Antibody Fv design against a clostridial TfoX/Sxy family protein

A lone tyrosine is the only aromatic residue in the binding site on this target, a TfoX/Sxy family protein from Clostridia. Around it lies a mostly helical surface of charged and aliphatic side chains. All structures and binding outcomes here were predicted by computation, not measured in an assay.

Target sequence: MGELQRLPNIGKELERQLYEVGITSPEELRRIGSRDAWLRIFAQDPSAGLAKLLALQGAIAGVNRNDLSETTKTNLQTFCSQYKPKRR

Starting Fv: VH: QVQLVQSGAEVKETGESLNISCKVSGNSINKLLISWVRQMPGNGLEWMGRILAEFDHTNYRPSFQGHVTISADKSTSTAYLQWRSLKASDTAMYYCARLPTMPPVDLSRIPDKPIWGQGTMVTVSS VL: EIVMTQSPLTLPVTPGAPASISCRSSQSLLFVSGYNLLDWYLQKPGQSPQLLIYLASNRFSGVPDRFSGSGSGTDFTLKISRVEAEDVGVYYCMQTLRGYDFGQGTRLEIK

This is the structural model for those sequences.
């Protein structure tokens, strides 16, 4: 189990995606932040969505993603919506 | 420090199988993204795919998906490129390489040096 | 898959003259952090490729300053201010945004 999986919300698959985009430690993830980490993953995998963004923020904050404040969740939801396909 | 050492040249016939290797020395293969790159005679470089050995995860260029298998053995720090049935069109030089990922988080540092193996010439006669 | 198109494919140059190689991508390589995920490689005859320029404009360690890279988004240029005999080989641009794709290569020749 790698260093990143010691953080909350980070499983084997998300650790792999972080490695593939040059983020290999908790310190690097904290430094770059959840938004920029998510953008790196999204560039490689357009299916990346809000759940992954919340997982990254929870990992940085040291909490389960479900325990993030409503303000944080709303801000990240707004950020994520800028990149997702327009609904019909 | 880190080197990629490939297996020797191969002369094969159409329909034969082949497995060529790329041994990582000076470090473990586990955290490296190892790519395979084809260069047909007189032609340019073509990325075939890559493996991240720690996760047994491969990504293939679509045109190579199903035609070759990329694998790794973590215990020997060796990556492999395998054909089930060679075609004359598989005649080429094959490189393994550690190619760059996205820019490092701390850009005041020089990016990791890309590392290329010496190449393995594969000749397939009909 | 991002299509990388180089021009010219063959470039004869008089020694001491400048050279310019164009690379165009089918999608923008400008990453949201402001970096263009485009590298330039030189493959000298009989050798493995070697990195010249990373992130569109940064010379790799040990690369002479006569090499420079420029461009952004979908249009990139490699320039050699004064071509020397040792610069003979094939130059490739390569995108690193999504997997890897190489241009067709530009063969630099001394005429």
């Amino acid at each position: 189990m790698g260093e990143l999986q010691r953080l909350p919300n980070i499983g084997k698959e998300l650790e792999r995606q972080l490695y593939e985009v040059g983020i290999t430690s908790p310190e690097e993830l904290r430094r770059i932040g959840s938004r920029d980490a998510w953008l790196r993953i999204f560039a490689q995998d357009p299916s990346a969505g809000l759940a992954k963004l919340l997982a990254l923020q929870g990992a940085i904050a040291g909490v389960n993603r479900n325990d993030l404040s409503e303000t944080t969740k709303t801000n990240l939801q707004t950020f994520c919506s800028q990149y997702k396909p327009k609904r019909r | 420090q880190v080197q990629l050492v490939q297996s020797g040249a191969e002369v094969k016939e159409t329909g034969e199988s082949l497995n060529i290797s790329c041994k990582v020395s000076g470090n473990s293969i586990n955290k490296l993204l190892i790519s395979w790159v084809r260069q047909m005679p007189g032609n340019g470089l073509e990325w075939m795919g890559r493996i991240l050995a720690e996760f047994d995860h491969t990504n293939y260029r679509p045109s190579f998906q199903g035609h070759v298998t990329i694998s790794a053995d973590k215990s020997t720090s060796t990556a492999y490129l395998q054909w089930r049935s060679l075609k004359a069109s598989d005649t080429a030089m094959y490189y393994c390489a550690r190619l760059p990922t996205m820019p490092p988080v701390d850009l005041s540092r020089i990016p990791d040096k890309p590392i290329w193996g010496q190449g393995t010439m594969v000749t397939v006669s009909s | 898959e991002i299509v990388m198109t180089q021009s010219p494919l063959t470039l004869p140059v008089t020694p001491g003259a400048p050279a310019s190689i164009s690379c165009r991508s089918s999608q923008s390589l400008l990453f949201v952090s402001g970096y263009n995920l485009l590298d330039w490689y030189l493959q000298k005859p009989g050798q493995s490729p070697q990195l010249l320029i990373y992130l569109a404009s940064n010379r790799f360690s040990g690369v002479p300053d006569r090499f420079s890279g420029s461009g952004s988004g979908t249009d990139f240029t490699l320039k050699i201010s004064r071509v020397e005999a040792e610069d003979v080989g094939v130059y490739y641009c390569m995108q690193t945004l999504r997997g890897y794709d190489f241009g067709q290569g530009t063969r630099l020749e001394i005429k």

Numbering runs sequentially along each chain, not by an antibody scheme. Binder residues are marked VH or VL, and unmarked residues belong to the target. Each variant was made from, and compared with, the best design so far, called the parent sequence.

At the start, VH K31 and VH L33 in CDR-H1 rested against Y19 and E20, respectively, while CDR-H2 covered the helix from K12 to Y19. CDR-H3 reached V21, R31, I32, R40 and Q44. CDR-L1 lay against L39 and R40, and CDR-L3 hydrogen-bonded to A43 and Q44.

The first variant combined L to Y at VH position 52, F to I at VH 55, V to A at VL 32 and L to I at VL 97. Predicted binding was weaker, and the parent sequence stayed. VH Y52 settled against Y19, but VH I55 reached only R16, where the phenylalanine had also covered K12, E15 and Y19. VL A32 only grazed L39, and VL I97 traded a backbone hydrogen bond to Q44 for contact with A43. Any of these losses could have contributed.

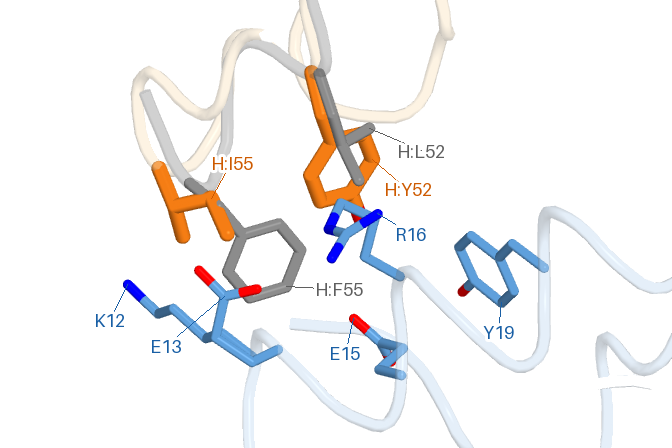
VH F55I and VH L52Y near K12, E15, R16 and Y19, with the old binder laid onto the new pose, old side chains gray, new ones orange and target residues blue. In every panel, a dashed line is a polar contact in that particular model; some don't hold up in repeat predictions, and the text doesn't count them.

Changing L to H at VH position 52 and T to R at VH 101 was predicted to strengthen binding. Both original residues had only brushed the target. VH H52 now hydrogen-bonded to E20, and VH R101, in CDR-H3, to the backbone of Y19. VH R50 also gained a salt bridge with E20, though VH K31 slipped off Y19. Supplying donors to these oxygens probably helped, and both edits entered the parent sequence.

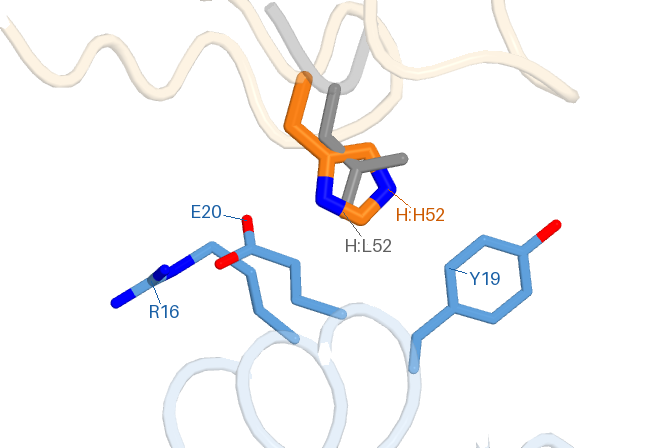
VH L52H beside R16, Y19 and E20.

With F to S at VL position 31, in CDR-L1, predicted affinity fell. The ring had lain against R40, whereas serine found no lasting partner. New VH contacts with R16 and R31 apparently could not replace a broad face against the arginine, so phenylalanine was retained.

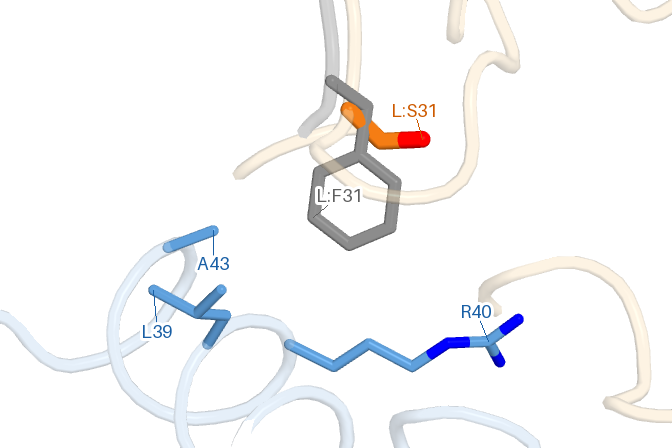
VL F31S beside L39, R40 and A43.

An edit of D to S at VH position 106, in CDR-H3, left predicted binding about the same. Aspartate had only skimmed R31, and serine was similarly loose near E28 and R31. The edit was not kept.

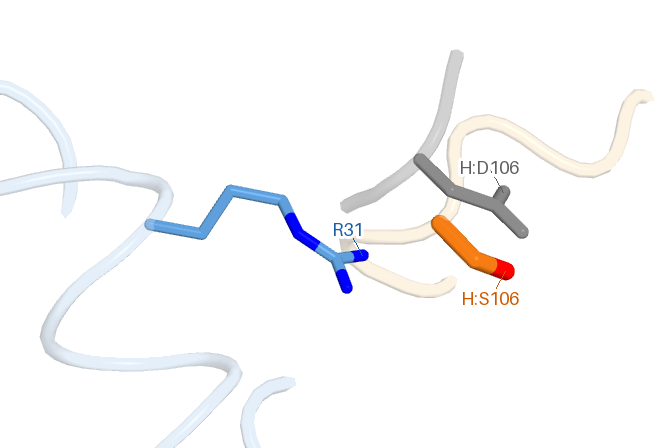
VH D106S next to R31.

The next variant carried L to S at VH position 33, P to S at VH 103, V to I at VH 105 and R to K at VL 98. It was expected to be a far weaker binder and was dropped. In the parent sequence, VH L33 had touched E20, VH V105 had met I23 and I32, and hydrogen bonds had joined the VH P103 backbone to R40 and VL R98 to the A43 backbone. The variant could not be placed reliably, leaving the cause open.

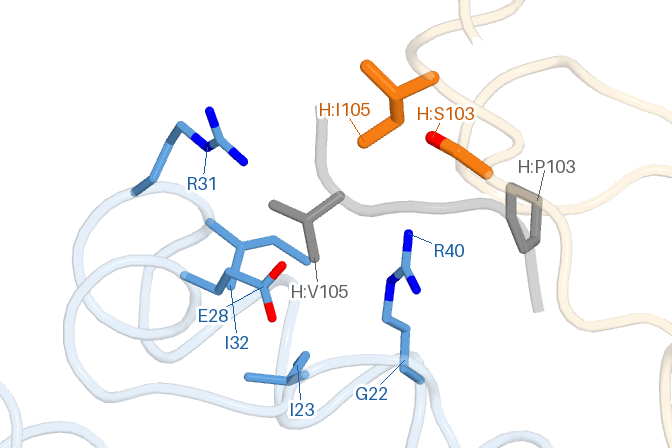
VH V105I and VH P103S near I23, I32 and R40, with the variant laid onto the earlier design's pose.

On its own, V to P at VH position 105 raised predicted affinity. Proline kept the contact with I32 and met E28 in place of I23. VH D106 came against R31, while VH M102 left Q44. The ring may have held CDR-H3 in a shape suited to this helix, and the edit was carried forward.

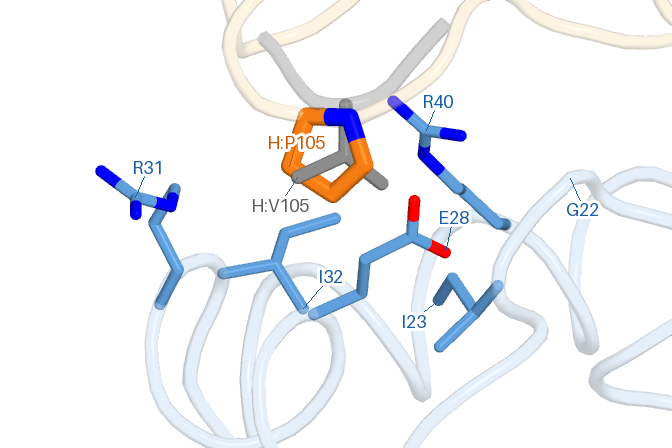
VH V105P among I23, E28, R31 and I32.

Together, P to G at VH position 103, P to L at VH 104, R to F at VH 109 and V to W at VL 32 were predicted to weaken binding greatly, and none was kept. The edits removed the VH R109 salt bridge with E28, replaced prolines near R40 and put a bulky ring where valine had met L39. A looser loop or crowding is plausible, but no dependable structure emerged to show either.

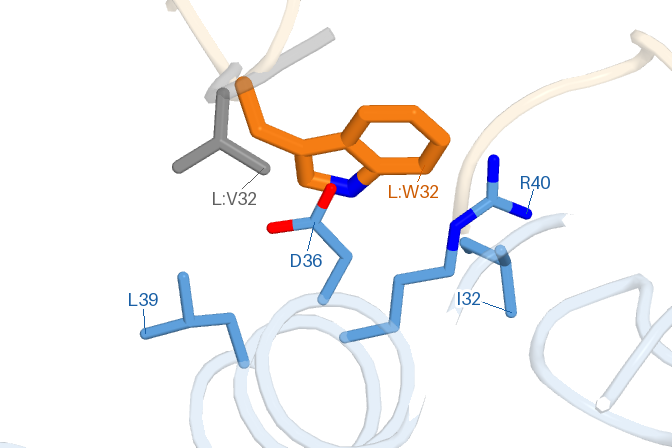
VL V32W near D36, L39 and R40, with the variant overlaid on the earlier design's pose.

After M to Q at VH position 102, in CDR-H3, predicted affinity fell sharply. Methionine had fitted against both V21 and R40, and glutamine kept only R40. Since the two are similar in length, this spot probably favored a nonpolar side chain over an amide. Methionine stayed.

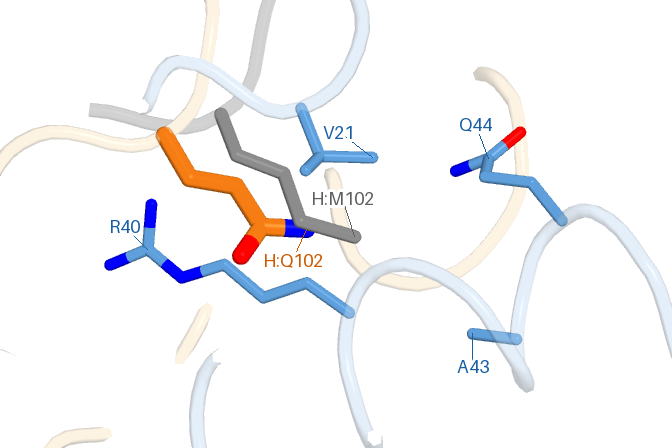
VH M102Q beside V21, R40, A43 and Q44.

Another variant changed VH alone: F to P at position 55, H to R at 57, P to Y at 103 and D to G at 106. Predicted binding was much weaker, so the parent sequence stood. VH F55 had covered K12 and R16, VH H57 had hydrogen-bonded to R16, VH P103 had held R40, and VH D106 had formed a salt bridge with R31. An arginine facing R16 may have been repelled, but without a trustworthy pose this remained conjecture.

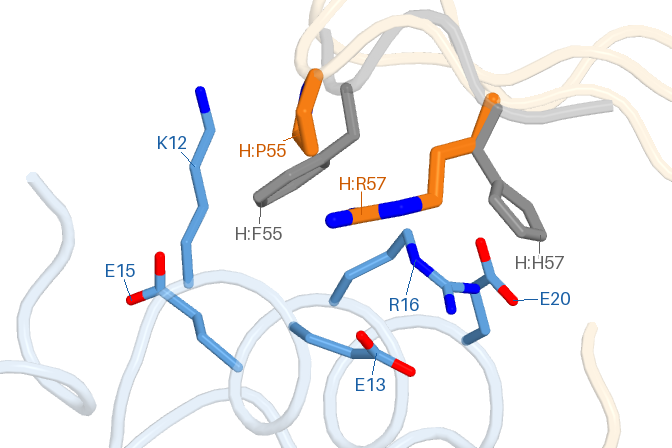
VH H57R and VH F55P near K12, E15 and R16, with the variant set onto the earlier design's pose.

Pairing H to N at VH position 52 with Y to D at VL 35 lowered predicted affinity. VH N52 preserved the hydrogen bond to E20 but lost contact with Y19. In CDR-L1, VL D35 gave up the tyrosine's light touch on R40. The effects could not be separated, and neither edit was adopted.

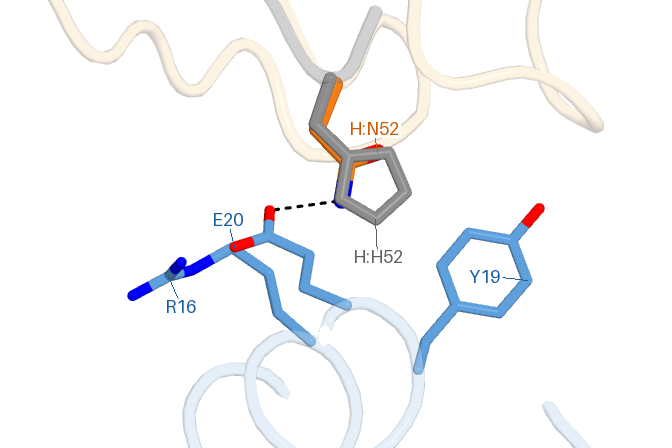
VH H52N beside R16, Y19 and E20.

In CDR-H2, R to L at VH position 50 with N to A at VH 59 was predicted to weaken binding severely. The arginine's salt bridge with E20 vanished, as did the asparagine's marginal contact there, and CDR-H3 lost packing against E28 and R31. Losing the charge pair seemed the likeliest cause. The parent sequence was unchanged.

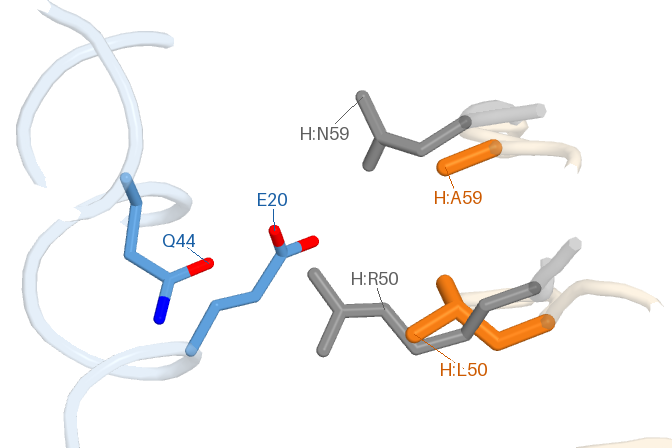
VH R50L and VH N59A with E20 and Q44.

A variant with R to F at VH position 101, V to T at VL 32, Y to I at VL 35 and R to D at VL 98 was expected to be a much weaker binder and was set aside. The arginines had donated hydrogen bonds to the backbones of Y19 and A43, which the new side chains could not do. Its placement was too uncertain to tie the result to any one edit.

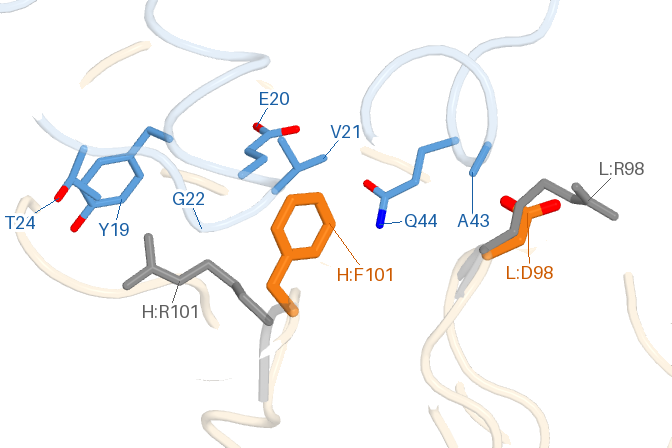
VH R101F and VL R98D near Y19, E20, A43 and Q44, with the variant laid onto the earlier design's pose.

For H to T at VH position 52 plus R to V at VH 101, predicted binding was weaker. Threonine reproduced the histidine's contacts with Y19 and E20, hydrogen bond included. Valine lost the bond to the Y19 backbone and only grazed E20 and G22, suggesting that the missing arginine mattered more. Both edits were discarded.

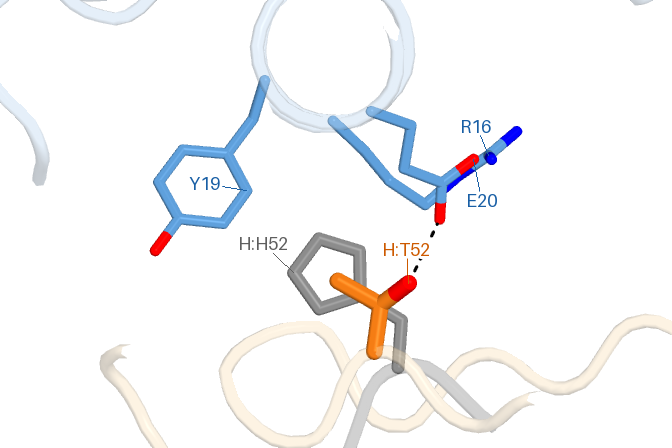
VH H52T beside R16, Y19 and E20.

Next came I to L at VH position 110, P to V at VH 114, F to W at VL 31 and V to P at VL 32. Predicted affinity rose, and all four joined the parent sequence. VL W31 kept the contacts with L39 and R40, reached A43 and hydrogen-bonded to D36, as phenylalanine could not. VL P32 stayed against L39, and neither edited VH position had steady target contact before or after. Elsewhere, VH R101 gained G22 and VH M102 lost V21. Tryptophan offered the clearest explanation, but was never tested alone.

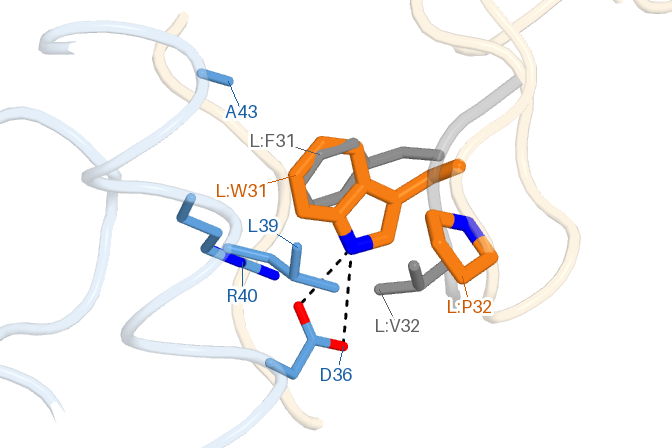
VL F31W and VL V32P beside D36, L39, R40 and A43.

Combining F to Y at VH position 55 with P to R at VH 103 was predicted to weaken binding. VH Y55 kept K12 and R16 and added a hydrogen bond to E15. However, VH R103 lost the backbone bond to R40, and VH P105 came away from E28 and I32. Disturbing CDR-H3 probably outweighed the new bond, and the pair was not kept.

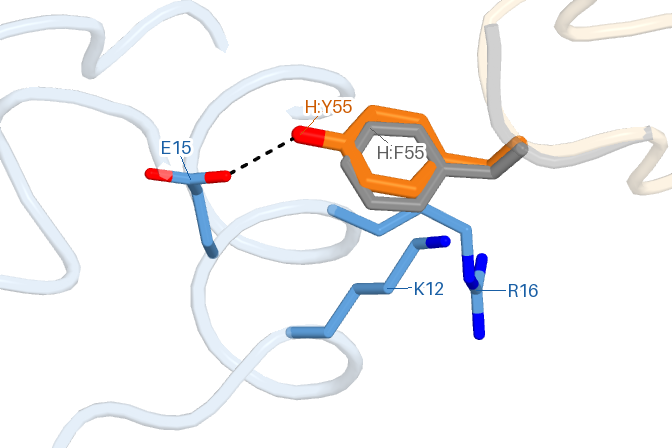
VH F55Y beside K12, E15 and R16.

Made alone, Y to D at VL position 35 caused a large fall in predicted affinity and was rejected. In this parent sequence the tyrosine hydrogen-bonded to R40. Aspartate made no stable contact despite its complementary charge, perhaps because it was too short. The VH R50 salt bridge with E20 and the CDR-H1 contacts with Y19 also disappeared.

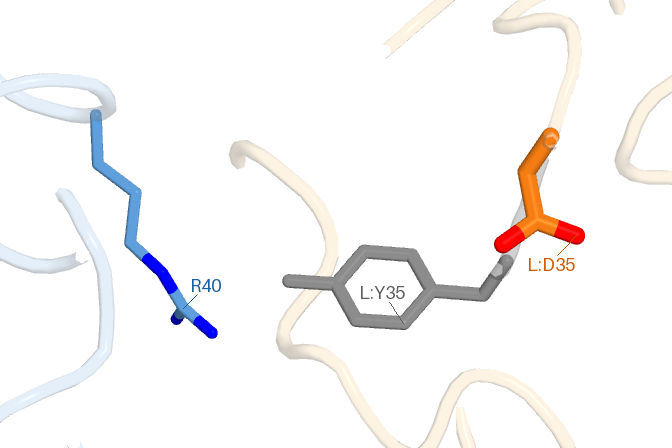
VL Y35D next to R40.

The best design overall carried VH H52, VH R101, VH P105, VH L110, VH V114, VL W31 and VL P32. Its interface was modelled with confidence, and its predicted binding was far stronger than that of the starting Fv.

Final Fv: VH: QVQLVQSGAEVKETGESLNISCKVSGNSINKLLISWVRQMPGNGLEWMGRIHAEFDHTNYRPSFQGHVTISADKSTSTAYLQWRSLKASDTAMYYCARLPRMPPPDLSRLPDKVIWGQGTMVTVSS VL: EIVMTQSPLTLPVTPGAPASISCRSSQSLLWPSGYNLLDWYLQKPGQSPQLLIYLASNRFSGVPDRFSGSGSGTDFTLKISRVEAEDVGVYYCMQTLRGYDFGQGTRLEIK

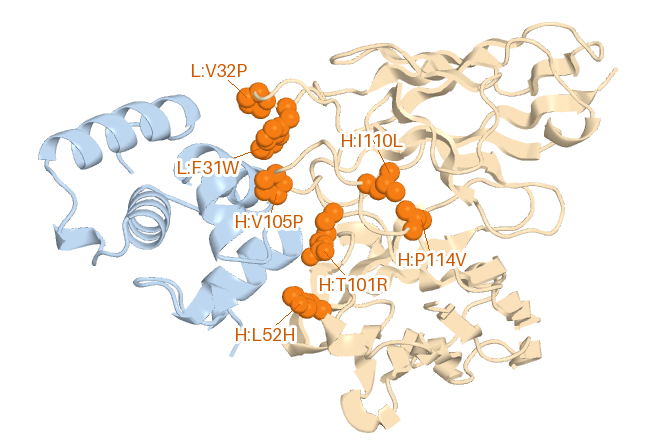
The whole final complex, with the target pale blue, the binder pale orange and side chains that differ from the start as orange spheres.

Around Y19 and E20, the predictions favored hydrogen-bond donors and positive charge: arginine at VH 50, histidine at VH 52 and arginine at VH 101, with VH F55 and VH H57 covering nearby R16. Around L39 and R40, they favored a large aromatic at VL 31, possibly best as a tryptophan reaching D36, along with tyrosine at VL 35 and nonpolar methionine at VH 102. Proline suited VH 105 against E28 and I32, while VH P103, VL L97 and VL R98 supplied hydrogen bonds to R40, Q44 and A43, respectively.

The clearest things to avoid were small polar side chains at VL 31 or VL 35 and an amide at VH 102. Replacing VH R50, VH F55, VH R101 or VH P103 also always accompanied weaker predicted binding, although those residues were only replaced alongside other edits.